# Changing a minibinder against a Flavobacterium DUF6702 family protein

The target is a DUF6702 family protein from Flavobacterium.

Target sequence: MIKTIKITFLLFIFFGSTAMGLHRFYTAIYQINYVAEKKMIQITTRIFADDLNDALKNQYHKNTFLGTEKETPEDIVLMKKYLSENFKLTVNGKPQDMNYLSNEVEDNVIICYLNIKDVSKINSLAIENSILIEIHPEQQNIIQFNNNGTKKSLLLSSETTKGMLK

Starting binder: QRPLRYDVDDPDQLEDMLDILRLSKEAMEKEYAKLAKEKPEEADYDVMMAQWQEHLKRFMGLNDDEMERAMKALQ

A model of the two together, with the target as the first chain:
Amino acid sequence: MIKTIKITFLLFIFFGSTAMGLHRFYTAIYQINYVAEKKMIQITTRIFADDLNDALKNQYHKNTFLGTEKETPEDIVLMKKYLSENFKLTVNGKPQDMNYLSNEVEDNVIICYLNIKDVSKINSLAIENSILIEIHPEQQNIIQFNNNGTKKSLLLSSETTKGMLK
Amino acid sequence: QRPLRYDVDDPDQLEDMLDILRLSKEAMEKEYAKLAKEKPEEADYDVMMAQWQEHLKRFMGLNDDEMERAMKALQ
Repeated sequence: MIKTIKITFLLFIFFGSTAMGLHRFYTAIYQINYVAEKKMIQITTRIFADDLNDALKNQYHKNTFLGTEKETPEDIVLMKKYLSENFKLTVNGKPQDMNYLSNEVEDNVIICYLNIKDVSKINSLAIENSILIEIHPEQQNIIQFNNNGTKKSLLLSSETTKGMLK
Repeated sequence: QRPLRYDVDDPDQLEDMLDILRLSKEAMEKEYAKLAKEKPEEADYDVMMAQWQEHLKRFMGLNDDEMERAMKALQ
């Protein structure tokens, strides 16, 4: 009786805590590194794989298995399309197409590597980022821009999906 | 390009981590203030802060000691 009461009490505390005031946090990181000696913008995105699968389901009505053993090349094609539609860079007033290089997975995070070539200098970088905002109103899309050693950051969200860094 | 896991002992990585923590914490506190105004019975700052810290710790690949050191450096 006493052990049963203690176990039930512990379970009640555990479930009560998880039920009261639940908040889900959603974060993705976009590192943009301008390497002047290479005349190249290097881009690394860090996005949760299960969030991307949910977004692809919502947007394209396809069940994908990004970040798992069941991942297919078609899943990657859809991910690349989603990235290009929802993450856009404009350098010195000119919209840029990013070159997709590769991806890897670590702890349910998909890390995508992209670049933009032949950039002699950056006077301004405009960023539009609506990744995951359609399924998570609380999505935090954090941009970290390193302009050849000078670092600036901003947070884009459902309230503000566009920003500019100089 | 570097892996996701952040190293608190690397000054450049720590700088990047602190920028992320600062921006995300400010956004979380705005969400708390909105919740406290609209649904005060559901608003518990200590719970929301703990959930936020656990989320960022996992996102950055940190253990408990590393997260504590990062939060102390943020102050």

None of these binders has been made or tested; all structures and binding effects are predictions.

## 1. E15D, L35V and H55F

In the binder's first helix, Glu15 forms a salt bridge with target Lys151, and Leu35 grazes target His23. In the second, His55 hydrogen-bonds to target Thr27 and the Phe25 backbone. Computed binding goes down sharply.

Asp15 loses the bridge, Val35 stays marginal, and the binder repositions. Phe55 keeps nonpolar contact, but its ring cannot hydrogen-bond, a plausible cost that these combined changes do not isolate.

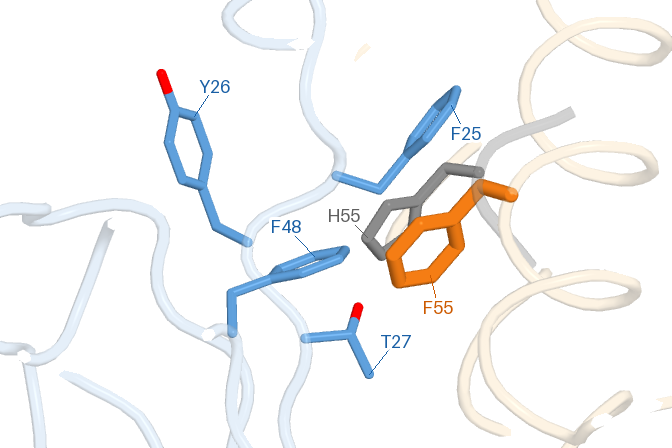
H55F near target Phe25, Thr27 and Phe48, with the old side chain gray, the new one orange and target residues blue. In every panel, a dashed line is a polar contact in that particular model; the discussion ignores those that don't recur across predictions.

## 2. D16Q, D19T and E42I

Binder Asp16 pairs with target Lys151, binder Asp19 hydrogen-bonds to target Ser153, and the binder's loop residue Glu42 brushes target Gly21. Predicted binding is reduced.

Gln16 gains a hydrogen bond to target Gln31 but gives up the salt bridge. Thr19 loses its hydrogen bond, and Ile42 makes no lasting contact. Either lost polar interaction could be responsible.

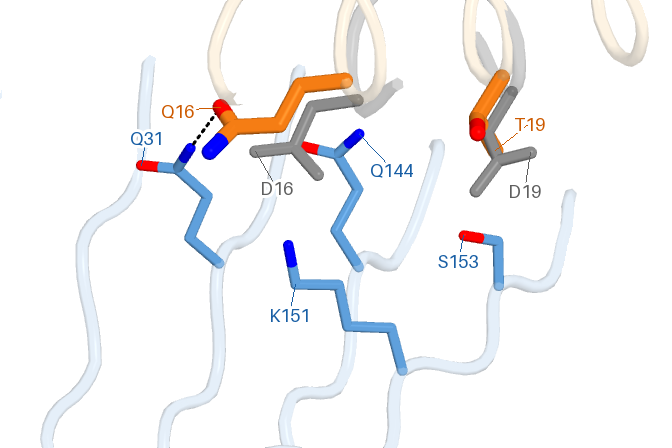
D16Q and D19T with target Gln31, Gln144, Lys151 and Ser153.

## 3. R2Y

Arg2, in the binder's N-terminal loop, has no regular partner on the target. With tyrosine there, predicted binding is essentially unchanged, and the starting design remains the parent.

The ring rests against target Gln31, a contact that apparently adds little.

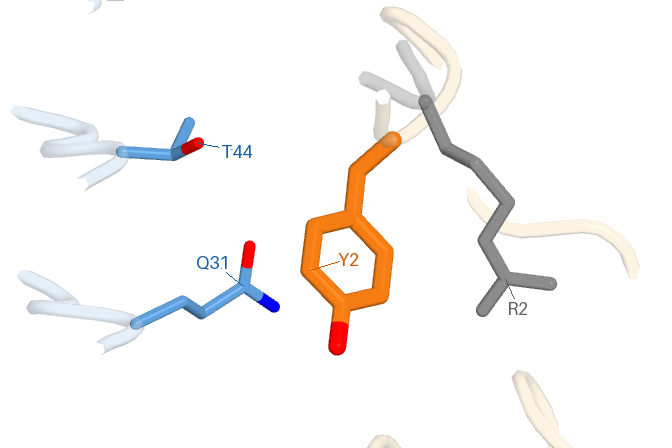
R2Y beside target Gln31 and Thr44.

## 4. E15K, D19E and F59H

Binder Glu15 and Asp19 engage target Lys151 and Ser153, while Phe59, in the binder's second helix, covers target Thr27, Ile29 and Phe48. Computed binding stays about level.

Lys15 disengages, and Glu19 touches its partner without a hydrogen bond. His59 keeps the ring's contacts and hydrogen-bonds to the target backbone at Thr27 and Arg46. Gains and losses may cancel.

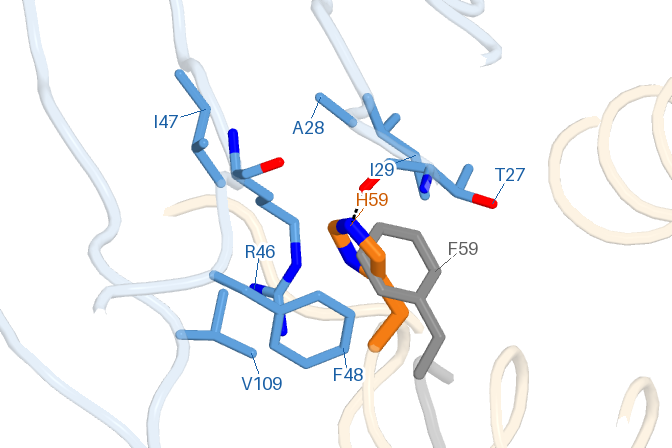
F59H among target Thr27, Ile29, Arg46 and Phe48.

## 5. P3K

Pro3, in the binder's N-terminal loop, only skims target Arg46 and Glu106. The change is predicted to improve binding, and this design becomes the parent.

Lys3 itself makes only glancing contacts, but its neighbor Arg2 now lies on target Phe48 and forms salt bridges with target Asp50 and Asp51. Removing proline's backbone constraint probably lets the loop settle differently.

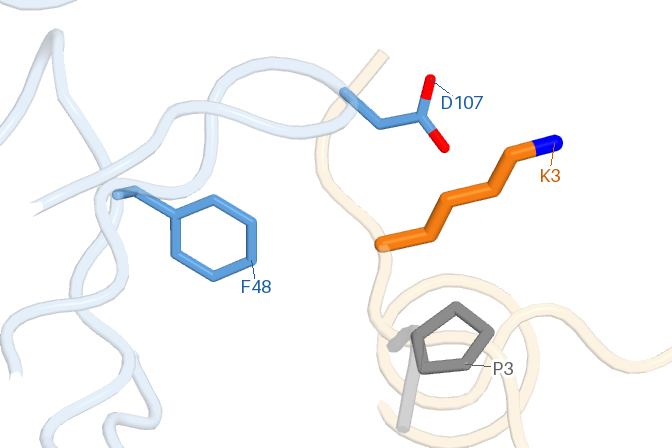
P3K near target Phe48 and Asp107, with the old binder overlaid on the new pose.

## 6. L23Y

On the binder's first helix, Leu23 sits against target strand residues Ser153, Leu154 and Leu155. Predicted binding is greatly reduced.

Tyr23 meets target Ile142 and Leu155, the binder moves, and its Arg2 loses the contacts just gained. The larger ring may not fit where leucine does.

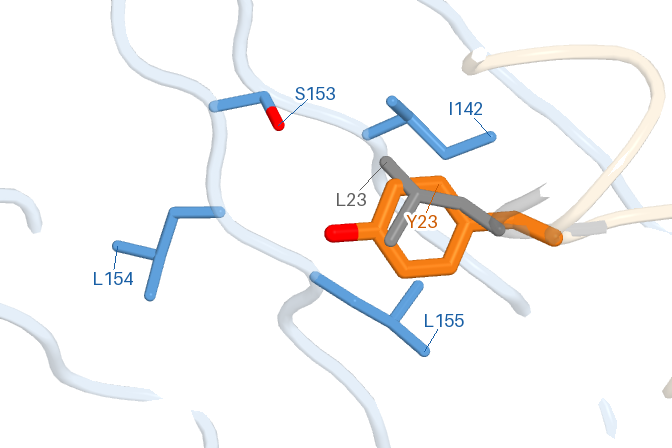
L23Y with target Ile142, Ser153, Leu154 and Leu155.

## 7. D16Y

Binder Asp16 pairs with target Lys151 and has a backbone hydrogen bond with target Gln144. Tyrosine is predicted to impair binding.

The backbone bond survives and the ring contacts both partners, but this position's salt bridge is gone, as are those of binder Arg2. Although binder Asp12 picks up the lysine, the result suggests that charge serves position 16 better than bulk.

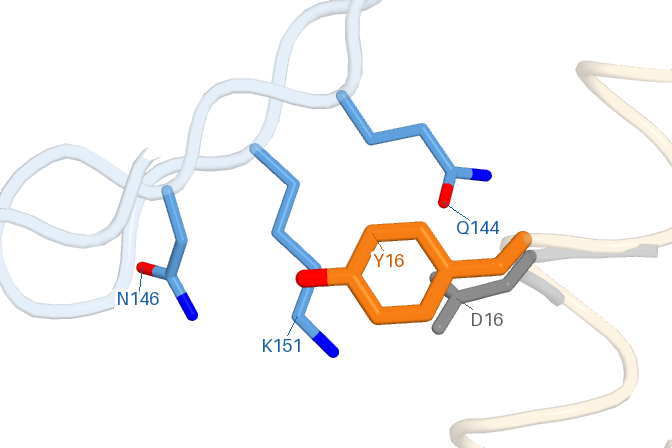
D16Y beside target Gln144, Asn146 and Lys151.

## 8. S24L

Ser24, in the binder's first helix, hydrogen-bonds to target Gln140. Computed binding goes down steeply.

Leu24 touches target Thr27, Gln140 and Ile142, but the hydrogen bond disappears and the binder is displaced. This spot seems suited to a small polar side chain.

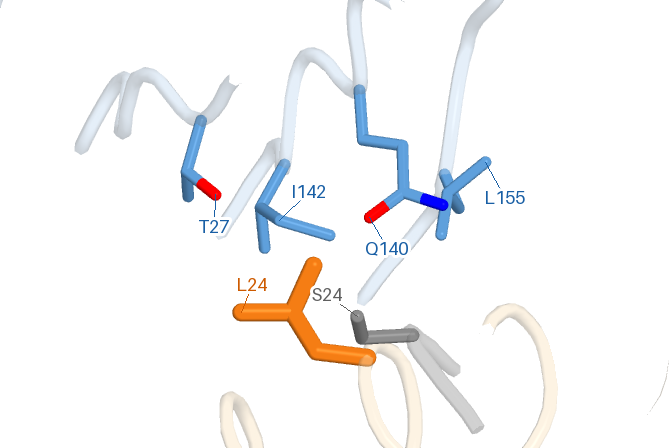
S24L among target Thr27, Gln140, Ile142 and Leu155.

## 9. F59M

Binder Phe59 lies over target Thr27, Ile29 and Phe48. With methionine, computed binding goes up, and F59M joins P3K in the parent.

Met59 contacts target Ile29, Arg46 and Phe48, and the binder reseats. Its Lys3 gains backbone hydrogen bonds with target Arg46 and Tyr113, while its Arg2 trades target Asp50 and Asp51 for Glu104. A flexible nonpolar side chain may permit a placement that anchors the N-terminal loop better.

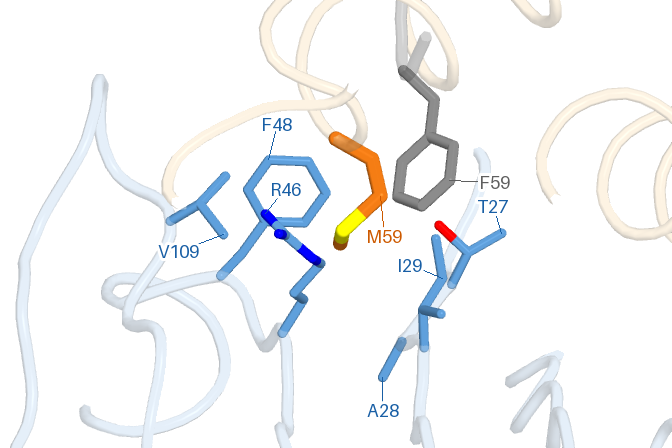
F59M with target Thr27, Ile29, Arg46 and Phe48.

## 10. R2T, Y6D and Q51Y

Binder Arg2 pairs with target Glu104, and binder Tyr6 hydrogen-bonds to target Gln31 and leans on Arg46. In the binder's second helix, Gln51 touches target Leu22 and Phe25. Together the changes are predicted to impair binding severely.

Thr2 and Asp6 both let go, the binder moves, and its Lys3 and Leu4 lose their backbone bonds to the target. Tyr51 retains target Phe25. Release of the loop is a likely cause, though no single change can be blamed.

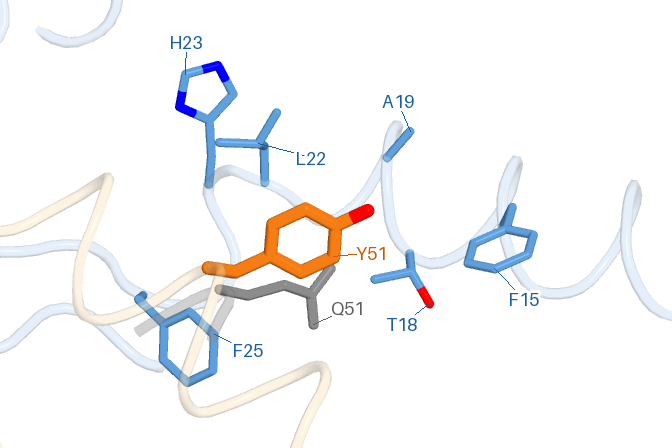
Q51Y near target Leu22, His23 and Phe25.

## 11. E29Q

Glu29, in the binder's first helix, does not engage the target. Predicted binding is effectively unchanged.

Gln29 finds no partner either, which probably explains why removing the charge matters so little.

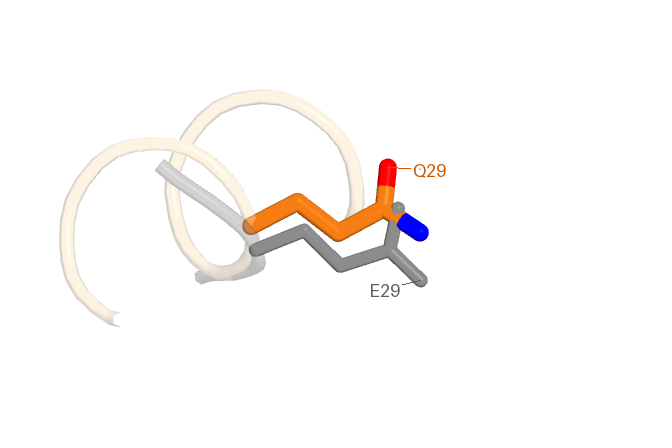
E29Q, with no target residue near enough to draw.

## 12. Y32F, M48W and Q51N

Binder Tyr32 is off the interface. The binder's Met48 contacts target His23 and Phe25, and its Gln51 contacts target Leu22 and Phe25. Computed binding holds roughly steady.

Phe32 stays uninvolved, Trp48 keeps the same partners, and Asn51 still reaches target Phe25. This patch appears tolerant of different side-chain sizes.

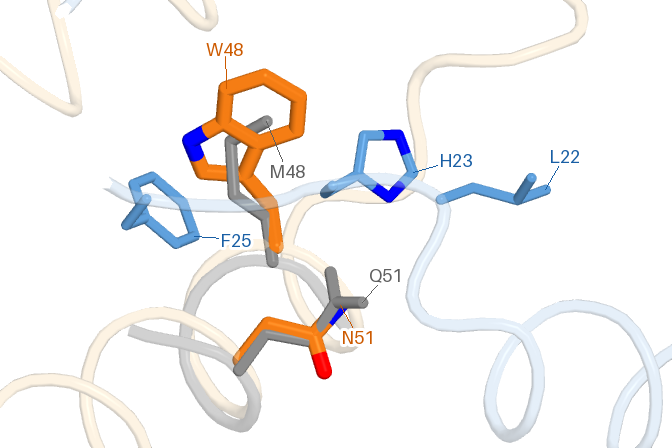
Q51N and M48W beside target Leu22, His23 and Phe25.

## 13. Q1E, E15R and L56Q

Binder Gln1 grazes target Gln42, Thr44 and Tyr113; binder Glu15 pairs with target Lys151; and binder Leu56 just reaches target Thr27. Predicted binding is reduced.

Gln56 gains a hydrogen bond to that threonine, but Glu1 loses contact and Arg15 puts a positive charge beside the lysine. Repulsion may contribute, whereas the disengaged Lys15 of step 4 may have escaped it. The other changes could also matter.

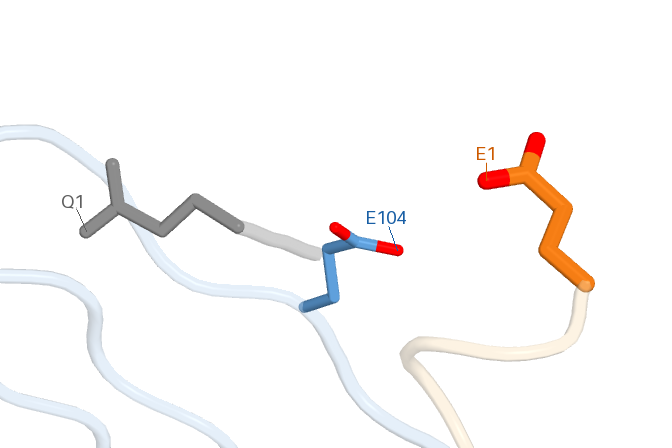
Q1E near target Glu104, with the old binder overlaid on the new pose.

## 14. R5Y, I20M and H55Y

Binder Arg5 brushes target Arg46, and binder Ile20 nestles against target Ile29, Ile142 and Gln144. The binder's His55 hydrogen-bonds to target Phe25 and Thr27. Computed binding goes down.

Tyr5 and Met20 keep their predecessors' contacts. Tyr55 stays in the same patch, but of the hydrogen bonds only that to the target's Thr27 backbone remains. The binder also moves, loosening its N-terminal loop. As in step 1, losing histidine's bonding pattern is a plausible but unproven cause.

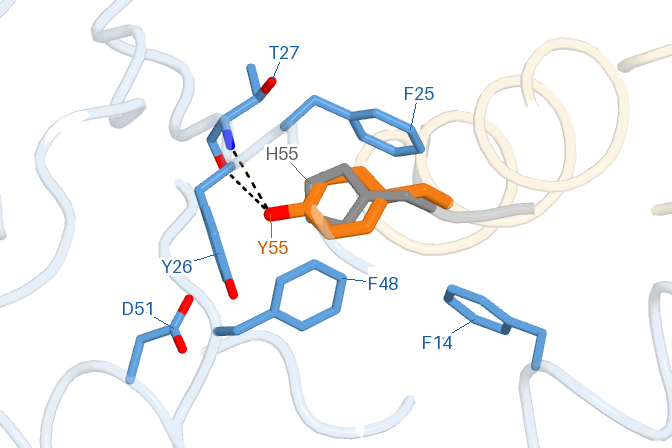
H55Y among target Phe25, Tyr26, Thr27 and Phe48.

## 15. L35Y

In the parent, first-helix Leu35 has no persistent contact with the target. Tyrosine leaves predicted binding about the same.

Tyr35 reaches target Met20, but this peripheral contact seems to be worth little.

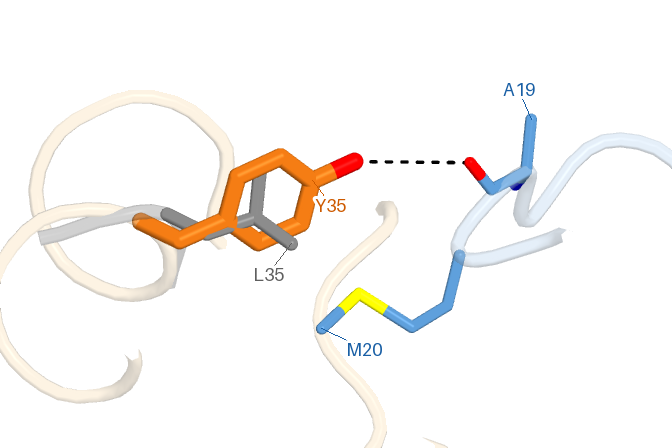
L35Y beside target Ala19 and Met20.

## 16. Q51N

Binder Gln51 rests against target Leu22 and Phe25. Shortening it makes no real difference to computed binding.

Asn51 retains only target Phe25, as in step 12, suggesting that the leucine contact is dispensable. Binder Arg2 also loses its bridge to target Glu104 without evident cost.

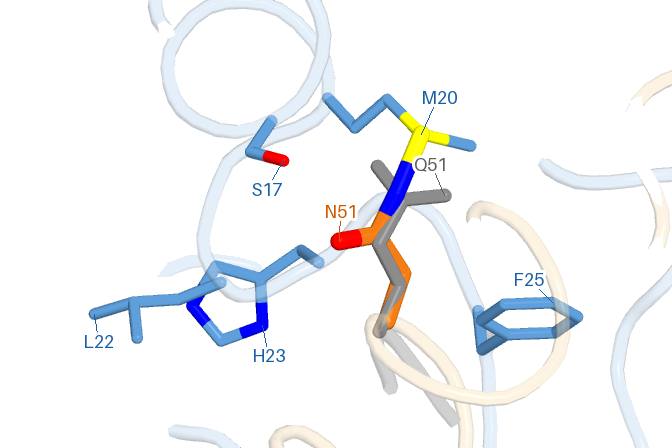
Q51N near target Leu22, His23 and Phe25.

## 17. D16W, M28L and Q51Y

Binder Asp16 pairs with target Lys151, while binder Met28 and Gln51 both contact target Phe25. The combination is predicted to impair binding.

Trp16 spreads over target Gln144, Phe145, Asn146 and Lys151 without a salt bridge. Leu28 scarcely reaches target Phe25, Tyr51 turns to target Phe14, and binder Met48 loses its contacts. Both the missing charge and the thinner cover on target Phe25 could contribute.

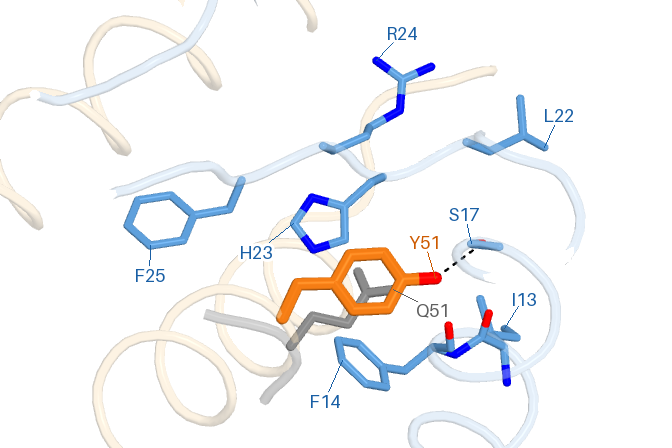
Q51Y with target Phe14, Leu22, Arg24 and Phe25.

## 18. K3Q, Q51E and R58K

Binder Lys3 has backbone hydrogen bonds with target Arg46 and Tyr113. In the binder's second helix, Gln51 touches target Leu22 and Phe25, and Arg58 lies on target Phe48. Predicted binding is improved, and all three changes are kept.

Gln3 preserves the backbone bonds and adds a hydrogen bond to target Gln31. Glu51 forms a salt bridge with target Arg24, while Lys58 keeps the existing contact. Binder Gln1 and Arg5 also gain interactions, including with target Ile43 and Glu106, respectively. A better-anchored loop and the new charge pairs may both help, but their shares cannot be separated.

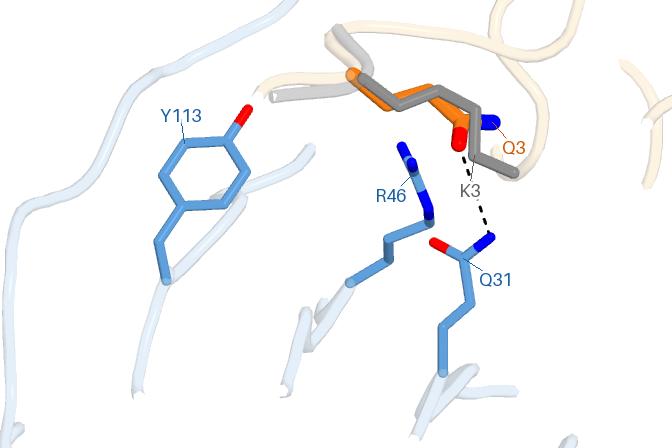
K3Q with target Gln31, Arg46 and Tyr113.

## What the predictions favor

The best design comes from step 18 and differs from the start by P3Q, Q51E, R58K and F59M. Its predicted binding is greatly improved over the start, and its interface is modelled with confidence.

Final binder: QRQLRYDVDDPDQLEDMLDILRLSKEAMEKEYAKLAKEKPEEADYDVMMAEWQEHLKKMMGLNDDEMERAMKALQ

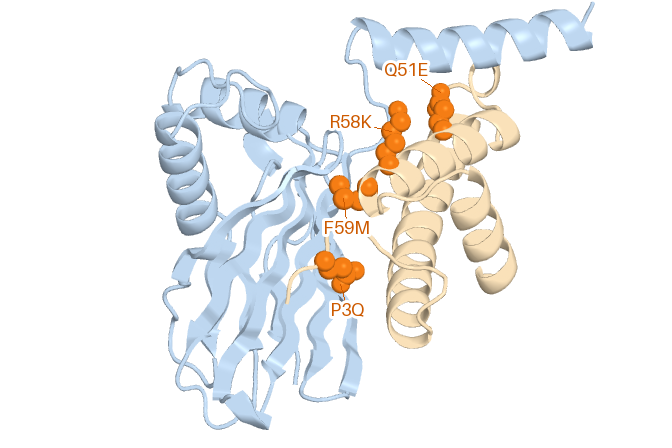
The final complex, with the target pale blue, the binder pale orange and side chains that differ from the start as orange spheres.

The predictions favor an N-terminal loop that hydrogen-bonds to the target's strands at Gln31, Arg46 and Tyr113, with glutamine or lysine replacing proline at binder position 3 and tyrosine retained at 6.

In the first helix, they favor an acidic side chain at 16 facing target Lys151, supported by binder Asp12 and Glu15. Aliphatic residues at 20 and 23 lie against the target's strands, and a small polar residue at 24 bonds to target Gln140.

Binder Met28, Met48 and Trp52 give target Phe25 nonpolar cover. Nearby, the favored design has a hydrogen-bonding histidine at 55, flexible methionine at 59 and an acid at 51 facing target Arg24, though the evidence for His55 and Glu51 comes only from combined changes.

The predictions argue most directly against tyrosine at 16 or 23 and leucine at 24. More tentatively, avoid arginine at 15, larger rings at 55, and stripping the loop's contacts at 2 and 6 together.